User: The target is a bacterial cytokinin riboside 5'-monophosphate phosphoribohydrolase: MAELKSLCVFCGSKSGDDGQFGETARALGEALAKNGTELVYGGGEKGLMGITASAARDAGGEVYGVIPRFLTEIEGILEDIHHEVVETMHERKMLMFDRSDAICALPGGIGTLEEIVELLSWRRLNLHRKPLILCNVEGYWHPFVTLLQHMVDRGFADPELMTDIVEVDGVEGVIPAATDRLLRHRV

The starting binder is a nanobody: EVQLVESGGGLVQPGGSLRLSCAASGFTVSDVDWSWVRQAPGKGLEWIGEILYNGNTKYNPSLKSLVTISRDNSKNTLYLQMNSLRAEDTATYYCTAYVNIGYGTRVLKFYWGQGTTVTVSS

Folding the sequences together gives this model.
């Protein structure tokens, strides 16, 4: 019986303009703790990152933060969790990815987008098969999905790109979707 | 609004059979990948099997001889037939759906139900 042992969450170092973003982050952190799933995240204490990690920690979950040395003062360091300090953004992403069974994206800015795009690129190059779940809170990621569809329509990406990620409406779908995709043997 | 509602759970004696249903509403059925999962008390989720939009099925090898998944696209309904039930099959059973929300290209959105409880006991 395969279980979701760890989930990498990419999300903003800011909280955005809608309280629903923060509430989703808090609820995800709590859900991961209750499910016994380790949260792997960027290590900072600000924005959705901090909200997610604090909620998981406070609910008794395991939290593993990965932060570059040069960002420790900028993003802060959340107390009372396991930390890994790395030297580059690439090392941060690789360690977060390697440790995790699956990946979930919450709302975020350009850094969050960069992380998602890199993992999609790696998936298209057959470098991994880990589930990639897009938590589309308030439709936040719709413009991104539209951009991906545009690439397919204009002949720069294969249609399979659109199924390399899976959308969920909110937190309640994240763990079930990641677990279902992890348990299956398929594209 | 998409909803998945499981039914057909209940108490069944060891050795018995049970058919679960999952009724979907809020979308057009033509392109859905379905699955069944279950969660026994105090355990994690266990994948039972799937039936894809093209009709292809795949089962958890440990359950393959005990279960059959089918669907009725005209009723927007997924089924799970379970036979030779044992106490270890006591669980909450959930259906899941990957619904194609794309135009021309498959774009998948995941939904799952509230679950129906099966208890196998004398």
């Amino acid at each position: 019986m395969a279980e979701l042992k760890s989930l990498c969450v990419f999300c903003g170092s800011k909280s955005g303009d809608d309280g629903q973003f923060g509430e989703t982050a808090r609820a995800l952190g709590e859900a991961l703790a209750k499910n016994g799933t380790e949260l792997v995240y960027g290590g900072g204490e600000k924005g959705l990152m901090g909200i997610t990690a604090s909620a998981a920690r406070d609910a008794g979950g395991e939290v593993y933060g990965v932060i570059p040395r040069f960002l420790t003062e900028i993003e802060g360091i959340l107390e009372d969790i396991h930390h890994e300090v790395v030297e580059t953004m690439h090392e941060r992403k690789m360690l977060m990815f390697d440790r995790s069974d699956a990946i979930c994206a919450l709302p975020g800015g350009i850094g969050t987008l960069e992380e998602i795009v890199e993992l999609l690129s790696w998936r298209r190059l057959n470098l991994h098969r880990k589930p990639l779940i897009l938590c589309n809170v308030e439709g936040y990621w719709h413009p991104f999905v539209t951009l991906l569809q545009h690439m397919v329509d204009r002949g720069f990406a294969d249609p399979e790109l659109m199924t390399d990620i899976v959308e969920v409406d909110g937190v309640e779908g994240v763990i079930p979707a990641a677990t279902d995709r992890l348990l299956r043997h398929r594209v | 609004e998409v909803q998945l509602v499981e039914s057909g759970g209940g108490l069944v004696q060891p050795g018995g059979s049970l058919r679960l249903s999952c009724a979907a509403s809020g979308f057009t059925v033509s392109d859905v990948d379905w699955s069944w999962v279950r969660q026994a008390p105090g355990k994690g989720l266990e994948w039972i099997g799937e039936i894809l939009y093209n009709g292809n099925t795949k089962y958890n090898p440990s359950l393959k001889s005990l279960v059959t998944i089918s669907r009725d696209n005209s009723k927007n309904t997924l089924y799970l037939q379970m036979n030779s039930l044992r106490a270890e099959d006591t669980a909450t059973y959930y259906c899941t759906a990957y619904v194609n929300i794309g135009y021309g290209t498959r774009v998948l959105k995941f939904y799952w139900g509230q679950g129906t409880t099966v208890t196998v006991s004398s």

Where does it sit?

Expert: Its CDR3 loop pairs backbone to backbone with the target strand at Glu167. The nanobody also covers the neighboring target helix, which presents Pro176, Asp180 and Arg181, with Arg184 just beyond. Numbering is sequential along each chain. All structures and binding outcomes here are computed predictions, not measurements.

User: Binder Phe110 pairs with the backbone of target Glu167 and rests on Val168, Pro176 and Ala177. Would F110V strengthen the grip?

Expert: No, it weakens the predicted grip. This design cannot be placed reliably, so its contacts are unknown. Valine is probably too short to cover that nonpolar patch.

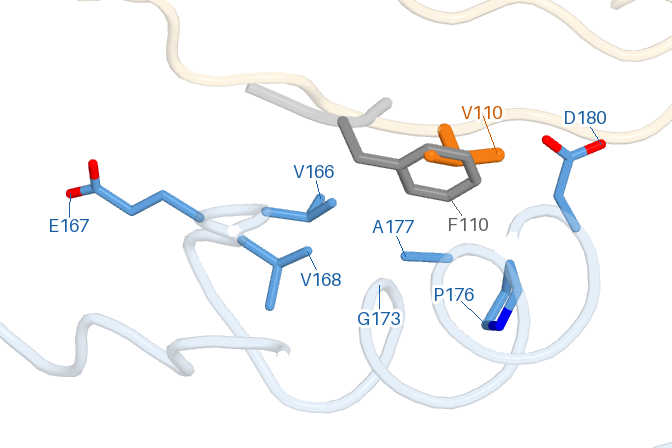
F110V near target Val168, Pro176 and Ala177, with the old side chain gray, the new one orange and target residues blue. In every panel, a dashed line is a polar contact in that particular model; the text follows the consensus of the predictions, so the two can differ.

User: Binder Arg106 only grazes target Met162 and Thr163. True or false: the R106L design binds less tightly than the parent sequence.

Expert: False; it is predicted to bind more tightly, and R106L is kept. Leu106 lies against target Pro159 and Met162, and its backbone hydrogen-bonds to Gln149. Removing a long, charged side chain may let the loop settle onto this largely nonpolar surface.

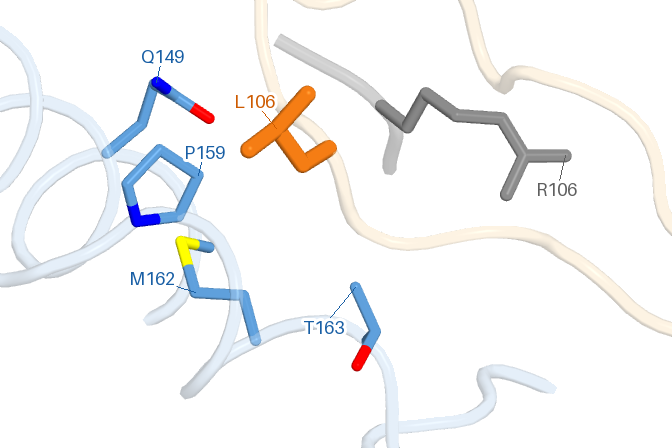
R106L beside target Gln149, Pro159 and Met162.

User: Binder Ile101 brushes target Glu167. Statement: I101D would impair recognition of the target. True?

Expert: Not true; predicted recognition improves, and I101D joins the parent sequence. Asp101 sits near the like charge of target Glu167, so local contacts do not explain the gain. Elsewhere, binder Trp47 gains contact with target Arg184, and binder Lys58 with target Val187.

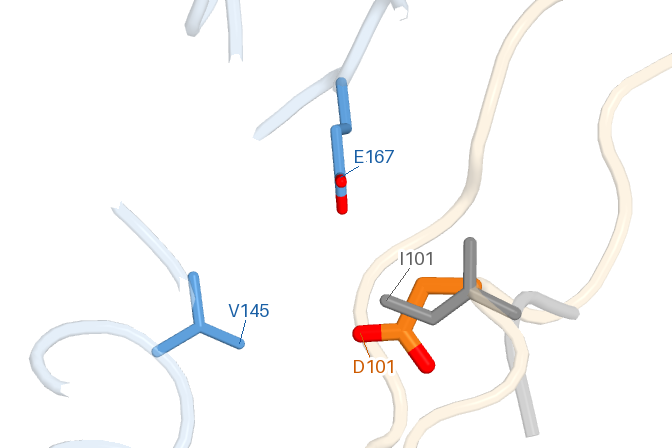
I101D with target Val145 and Glu167.

User: Binder Lys58 now touches target Val187 and hydrogen-bonds to its backbone. Is the K58N design better, worse or the same as the parent sequence?

Expert: Worse, by prediction, so lysine stays. Asn58 touches target His185 instead, which may not make up for the lost hold on the target's tail in this setting.

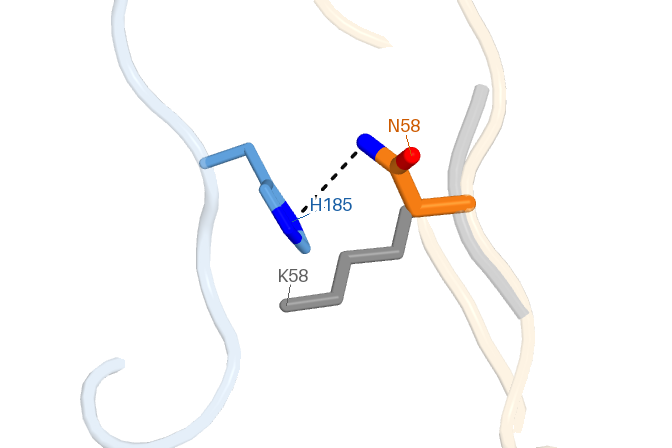
K58N near target His185, with the old binder laid onto the new pose.

User: Binder Trp34 has no consistent target contact. Would ordering W34M give me a better binder?

Expert: No, an equivalent binder is expected, and the parent sequence stands. Met34 has no lasting contact either, which probably explains the tolerance.

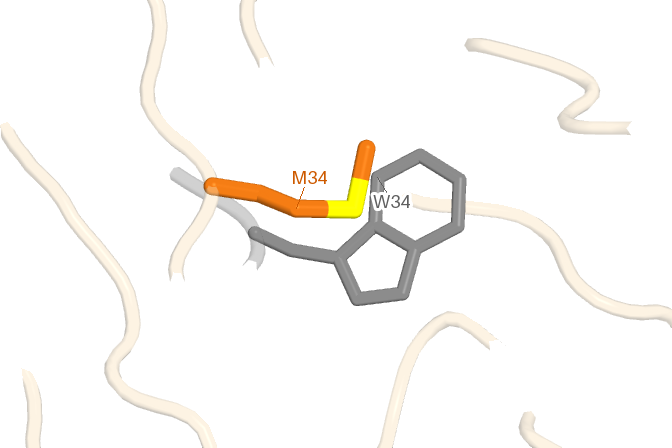
W34M, with no target residue close enough to draw.

User: Binder Glu50 lies against target Arg184 and forms a salt bridge with it. Would E50D strengthen the grip?

Expert: No, the modelled grip weakens. Asp50 keeps the bridge but loses the packing, and binder Trp47 also loses contact with that arginine. Reach seems to matter as well as charge, since aspartate is one carbon shorter.

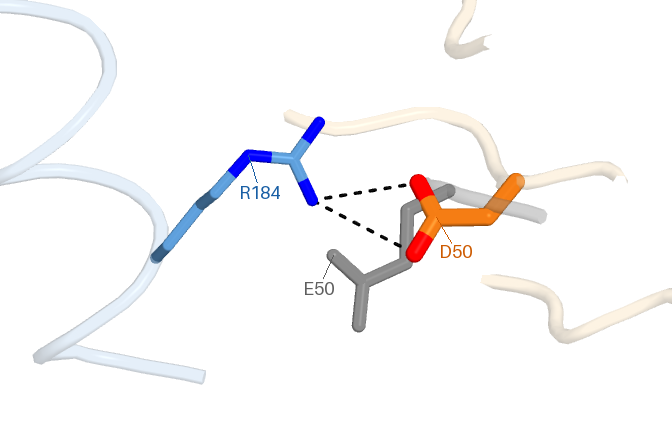
E50D beside target Arg184.

User: Binder Phe110 currently touches target Val168, Pro176, Ala177 and Asp180. True or false: the F110Y design binds less tightly than the parent sequence.

Expert: True, it is predicted to bind far less tightly. Tyr110 keeps the same neighbors and backbone pairing, so the contacts do not explain the drop. Possibly its hydroxyl is costly to bury there.

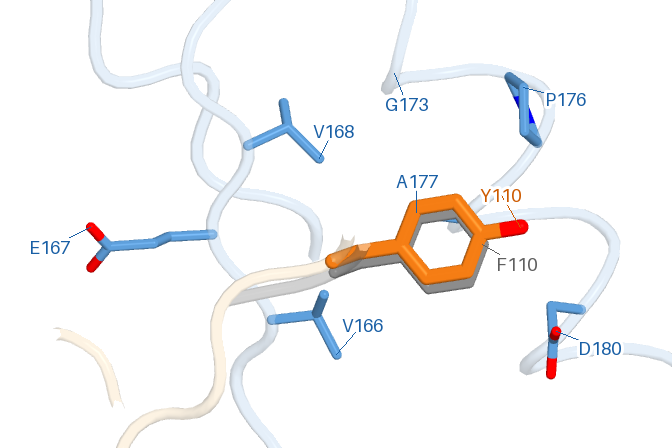
F110Y among target Val168, Pro176, Ala177 and Asp180.

User: Binder Tyr98 touches target Val166 and Arg181 and hydrogen-bonds to Asp180, while binder Lys58 holds target Val187. Statement: K58N with Y98E would impair recognition. True?

Expert: Not true; computed recognition improves, and both mutations are carried forward. Glu98 still touches target Val166 and adds a salt bridge to Arg181, despite the nearby negative Asp180. Binder Asn58 meets target His185. Because K58N alone scores worse on the same parent sequence, Y98E likely supplies the gain, plausibly through that bridge.

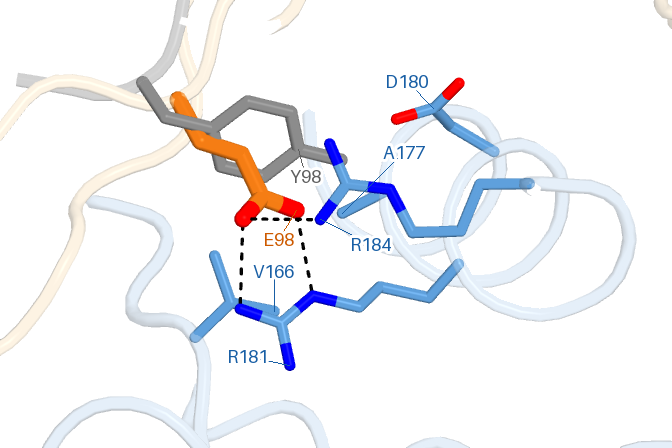
Y98E near target Val166, Asp180 and Arg181.

User: Binder Val107 nestles against target Val145, Ile165 and Glu167. Is V107E better, worse or the same for binding?

Expert: Far worse, in the prediction, with no trustworthy pose to inspect. A likely cause is forcing a negative charge between hydrophobic residues and beside another glutamate.

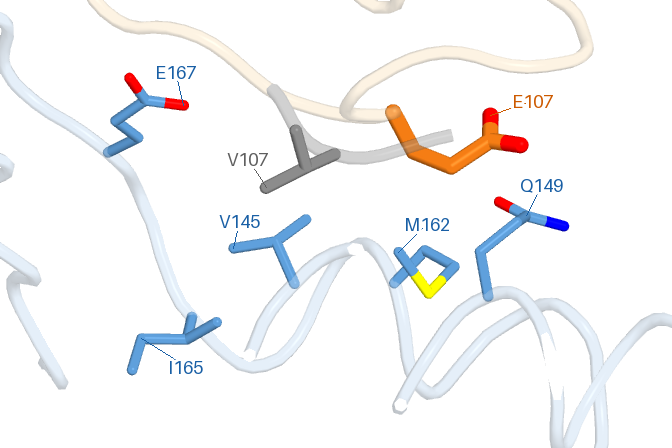
V107E with target Val145, Ile165 and Glu167.

User: Binder Ser35 hydrogen-bonds to target Asp180, and binder Asn58 touches target His185. Would ordering S35T with N58D give me a better binder?

Expert: No, a far worse one is predicted. Thr35 presses on target Asp180 without the hydrogen bond, and binder Asp58 has no stable partner. Either loss could matter, and this design cannot separate them.

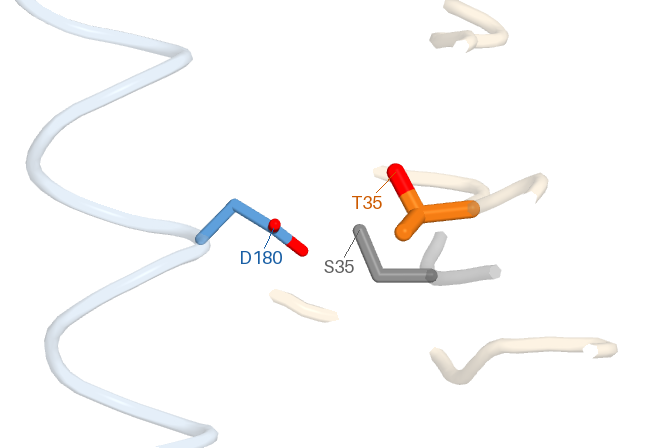
S35T beside target Asp180.

User: Binder Leu106 touches target Pro159 and Met162, with a backbone hydrogen bond to Gln149. Would L106S strengthen the grip?

Expert: No, predicted binding stays roughly where it is, so leucine remains. Ser106 loses target Pro159, keeps the other contacts and adds a side-chain hydrogen bond to Gln149. This suggests that the earlier gain owes more to removing arginine than to leucine's hydrophobicity.

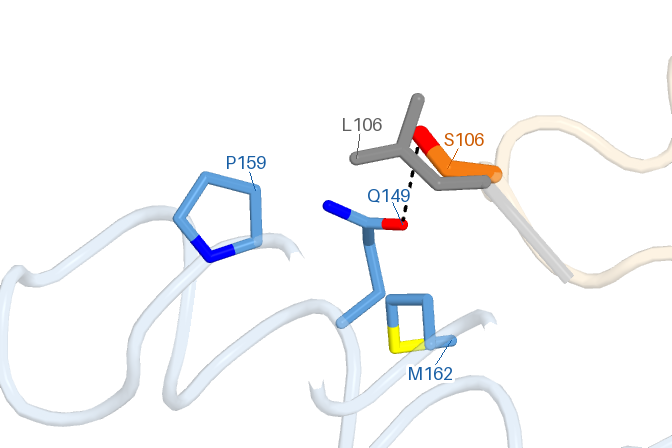
L106S near target Gln149, Pro159 and Met162.

User: Binder Glu98 rests on target Val166 and Arg181, forming a salt bridge with the latter. True or false: the E98D design binds less tightly than the parent sequence.

Expert: True, it binds less tightly as modelled. Asp98 bridges to both target Arg181 and Arg184, but no longer packs against Val166 or Arg181. The extra charge pairing apparently cannot replace the longer side chain's fit.

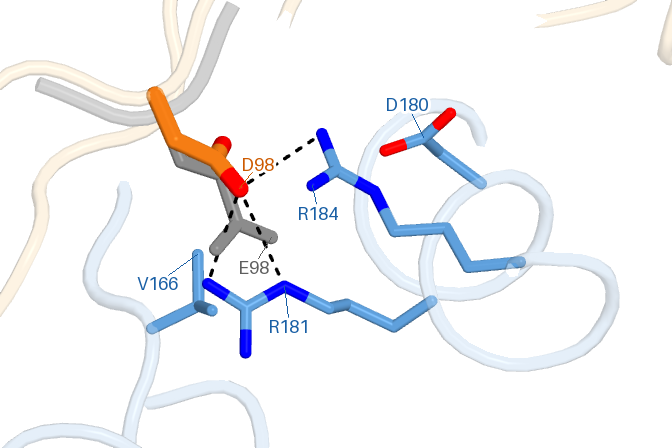
E98D with target Val166, Arg181 and Arg184.

User: Binder Glu50 touches target Arg184 and hydrogen-bonds to the His185 backbone, while binder Glu98 pairs with target Arg181. Statement: E50D with E98K would impair recognition. True?

Expert: True, predicted recognition is severely impaired. Asp50 loses steady contact. Lys98 forms a salt bridge with target Asp180 but lies against the positive Arg181. Both mutations may contribute: E50D is unfavorable in an earlier design, and E98K is not tested alone.

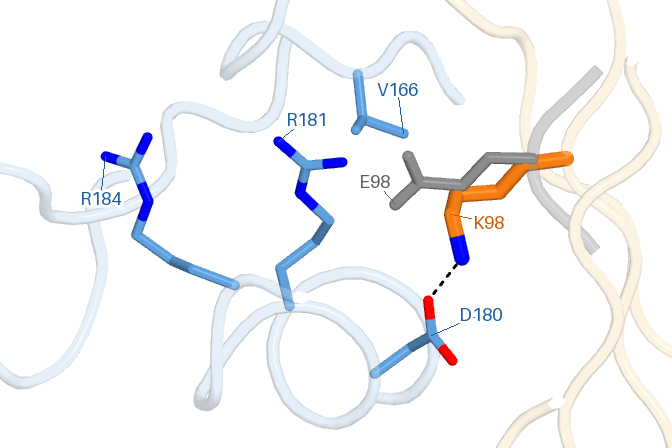
E98K near target Asp180, Arg181 and Arg184.

User: Binder Gly104 skims target Gln149, and binder Glu98 contacts target Val166 and Arg181. Is E98D with G104L better, worse or the same as the parent sequence?

Expert: Far worse, as computed. Asp98 keeps its bridge to target Arg181 without the packing, and binder Leu104 still hardly reaches target Gln149. The drop exceeds that of E98D alone, implicating G104L. Its contacts do not show why, but the loop may need glycine's flexibility.

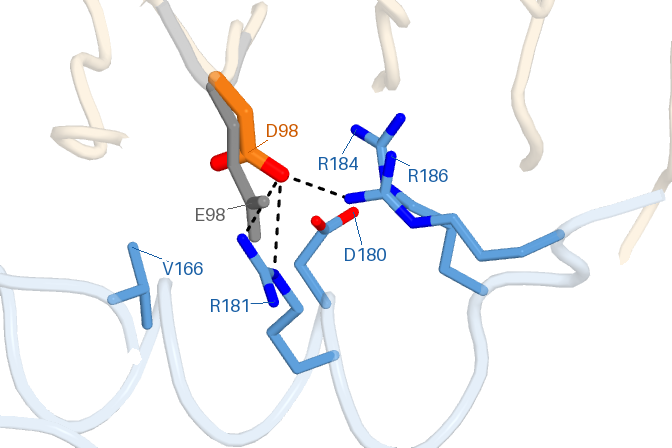
E98D among target Val166, Asp180, Arg181 and Arg186.

User: Binder Ser35 offers its hydroxyl to target Asp180. Would ordering S35K give me a better binder than I have now?

Expert: No, a much worse one is expected. Lys35 gains a salt bridge to target Asp180 but approaches the positive Arg184. Repulsion and crowding may outweigh the bridge, and a cramped site would also fit the design containing threonine here.

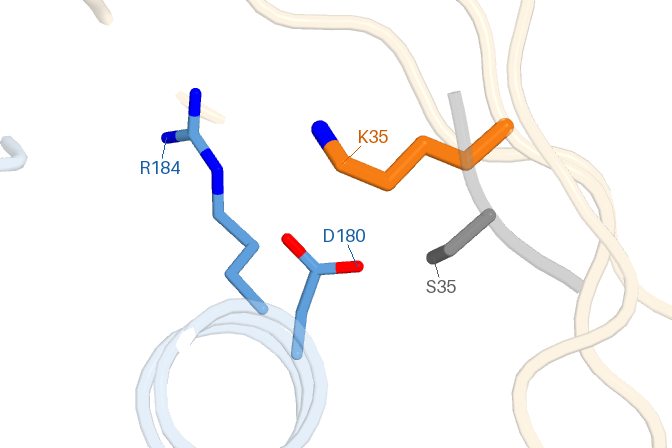
S35K near target Asp180 and Arg184.

User: Which design ranks highest overall?

Expert: The one carrying K58N, Y98E, I101D and R106L. It is predicted to bind far better than the start, and its interface is modelled with confidence.

Its sequence is: EVQLVESGGGLVQPGGSLRLSCAASGFTVSDVDWSWVRQAPGKGLEWIGEILYNGNTNYNPSLKSLVTISRDNSKNTLYLQMNSLRAEDTATYYCTAEVNDGYGTLVLKFYWGQGTTVTVSS

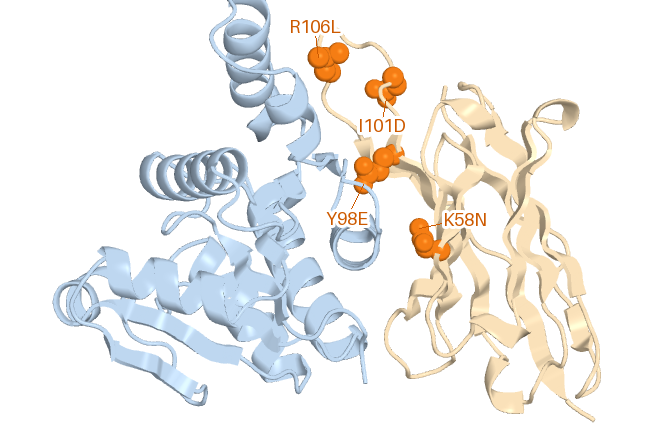
The whole final complex, with the target pale blue, the binder pale orange and side chains that differ from the start as orange spheres.

User: What does this target want from a binder?

Expert: The predictions favor a CDR3 whose Leu108 and Phe110 pair with the backbone of target Glu167, supported by nonpolar side chains. Binder Val107 suits target Val145 and Ile165, while binder Phe110 covers target Val168, Pro176 and Ala177.

Along the charged helix and tail, they favor glutamates at binder positions 98 and 50, long enough to lie against target Arg181 and Arg184, and a small serine at binder position 35 for target Asp180. Binder position 106 accepts leucine or serine, and 101 prefers aspartate to isoleucine for unclear reasons.

On the binder, they argue against valine or tyrosine at 110, glutamate at 107, arginine at 106, lysine at 35, shortened acids at 50 or 98, and probably bulk at 104. A new salt bridge appears to help only when the side chain also fits its surroundings.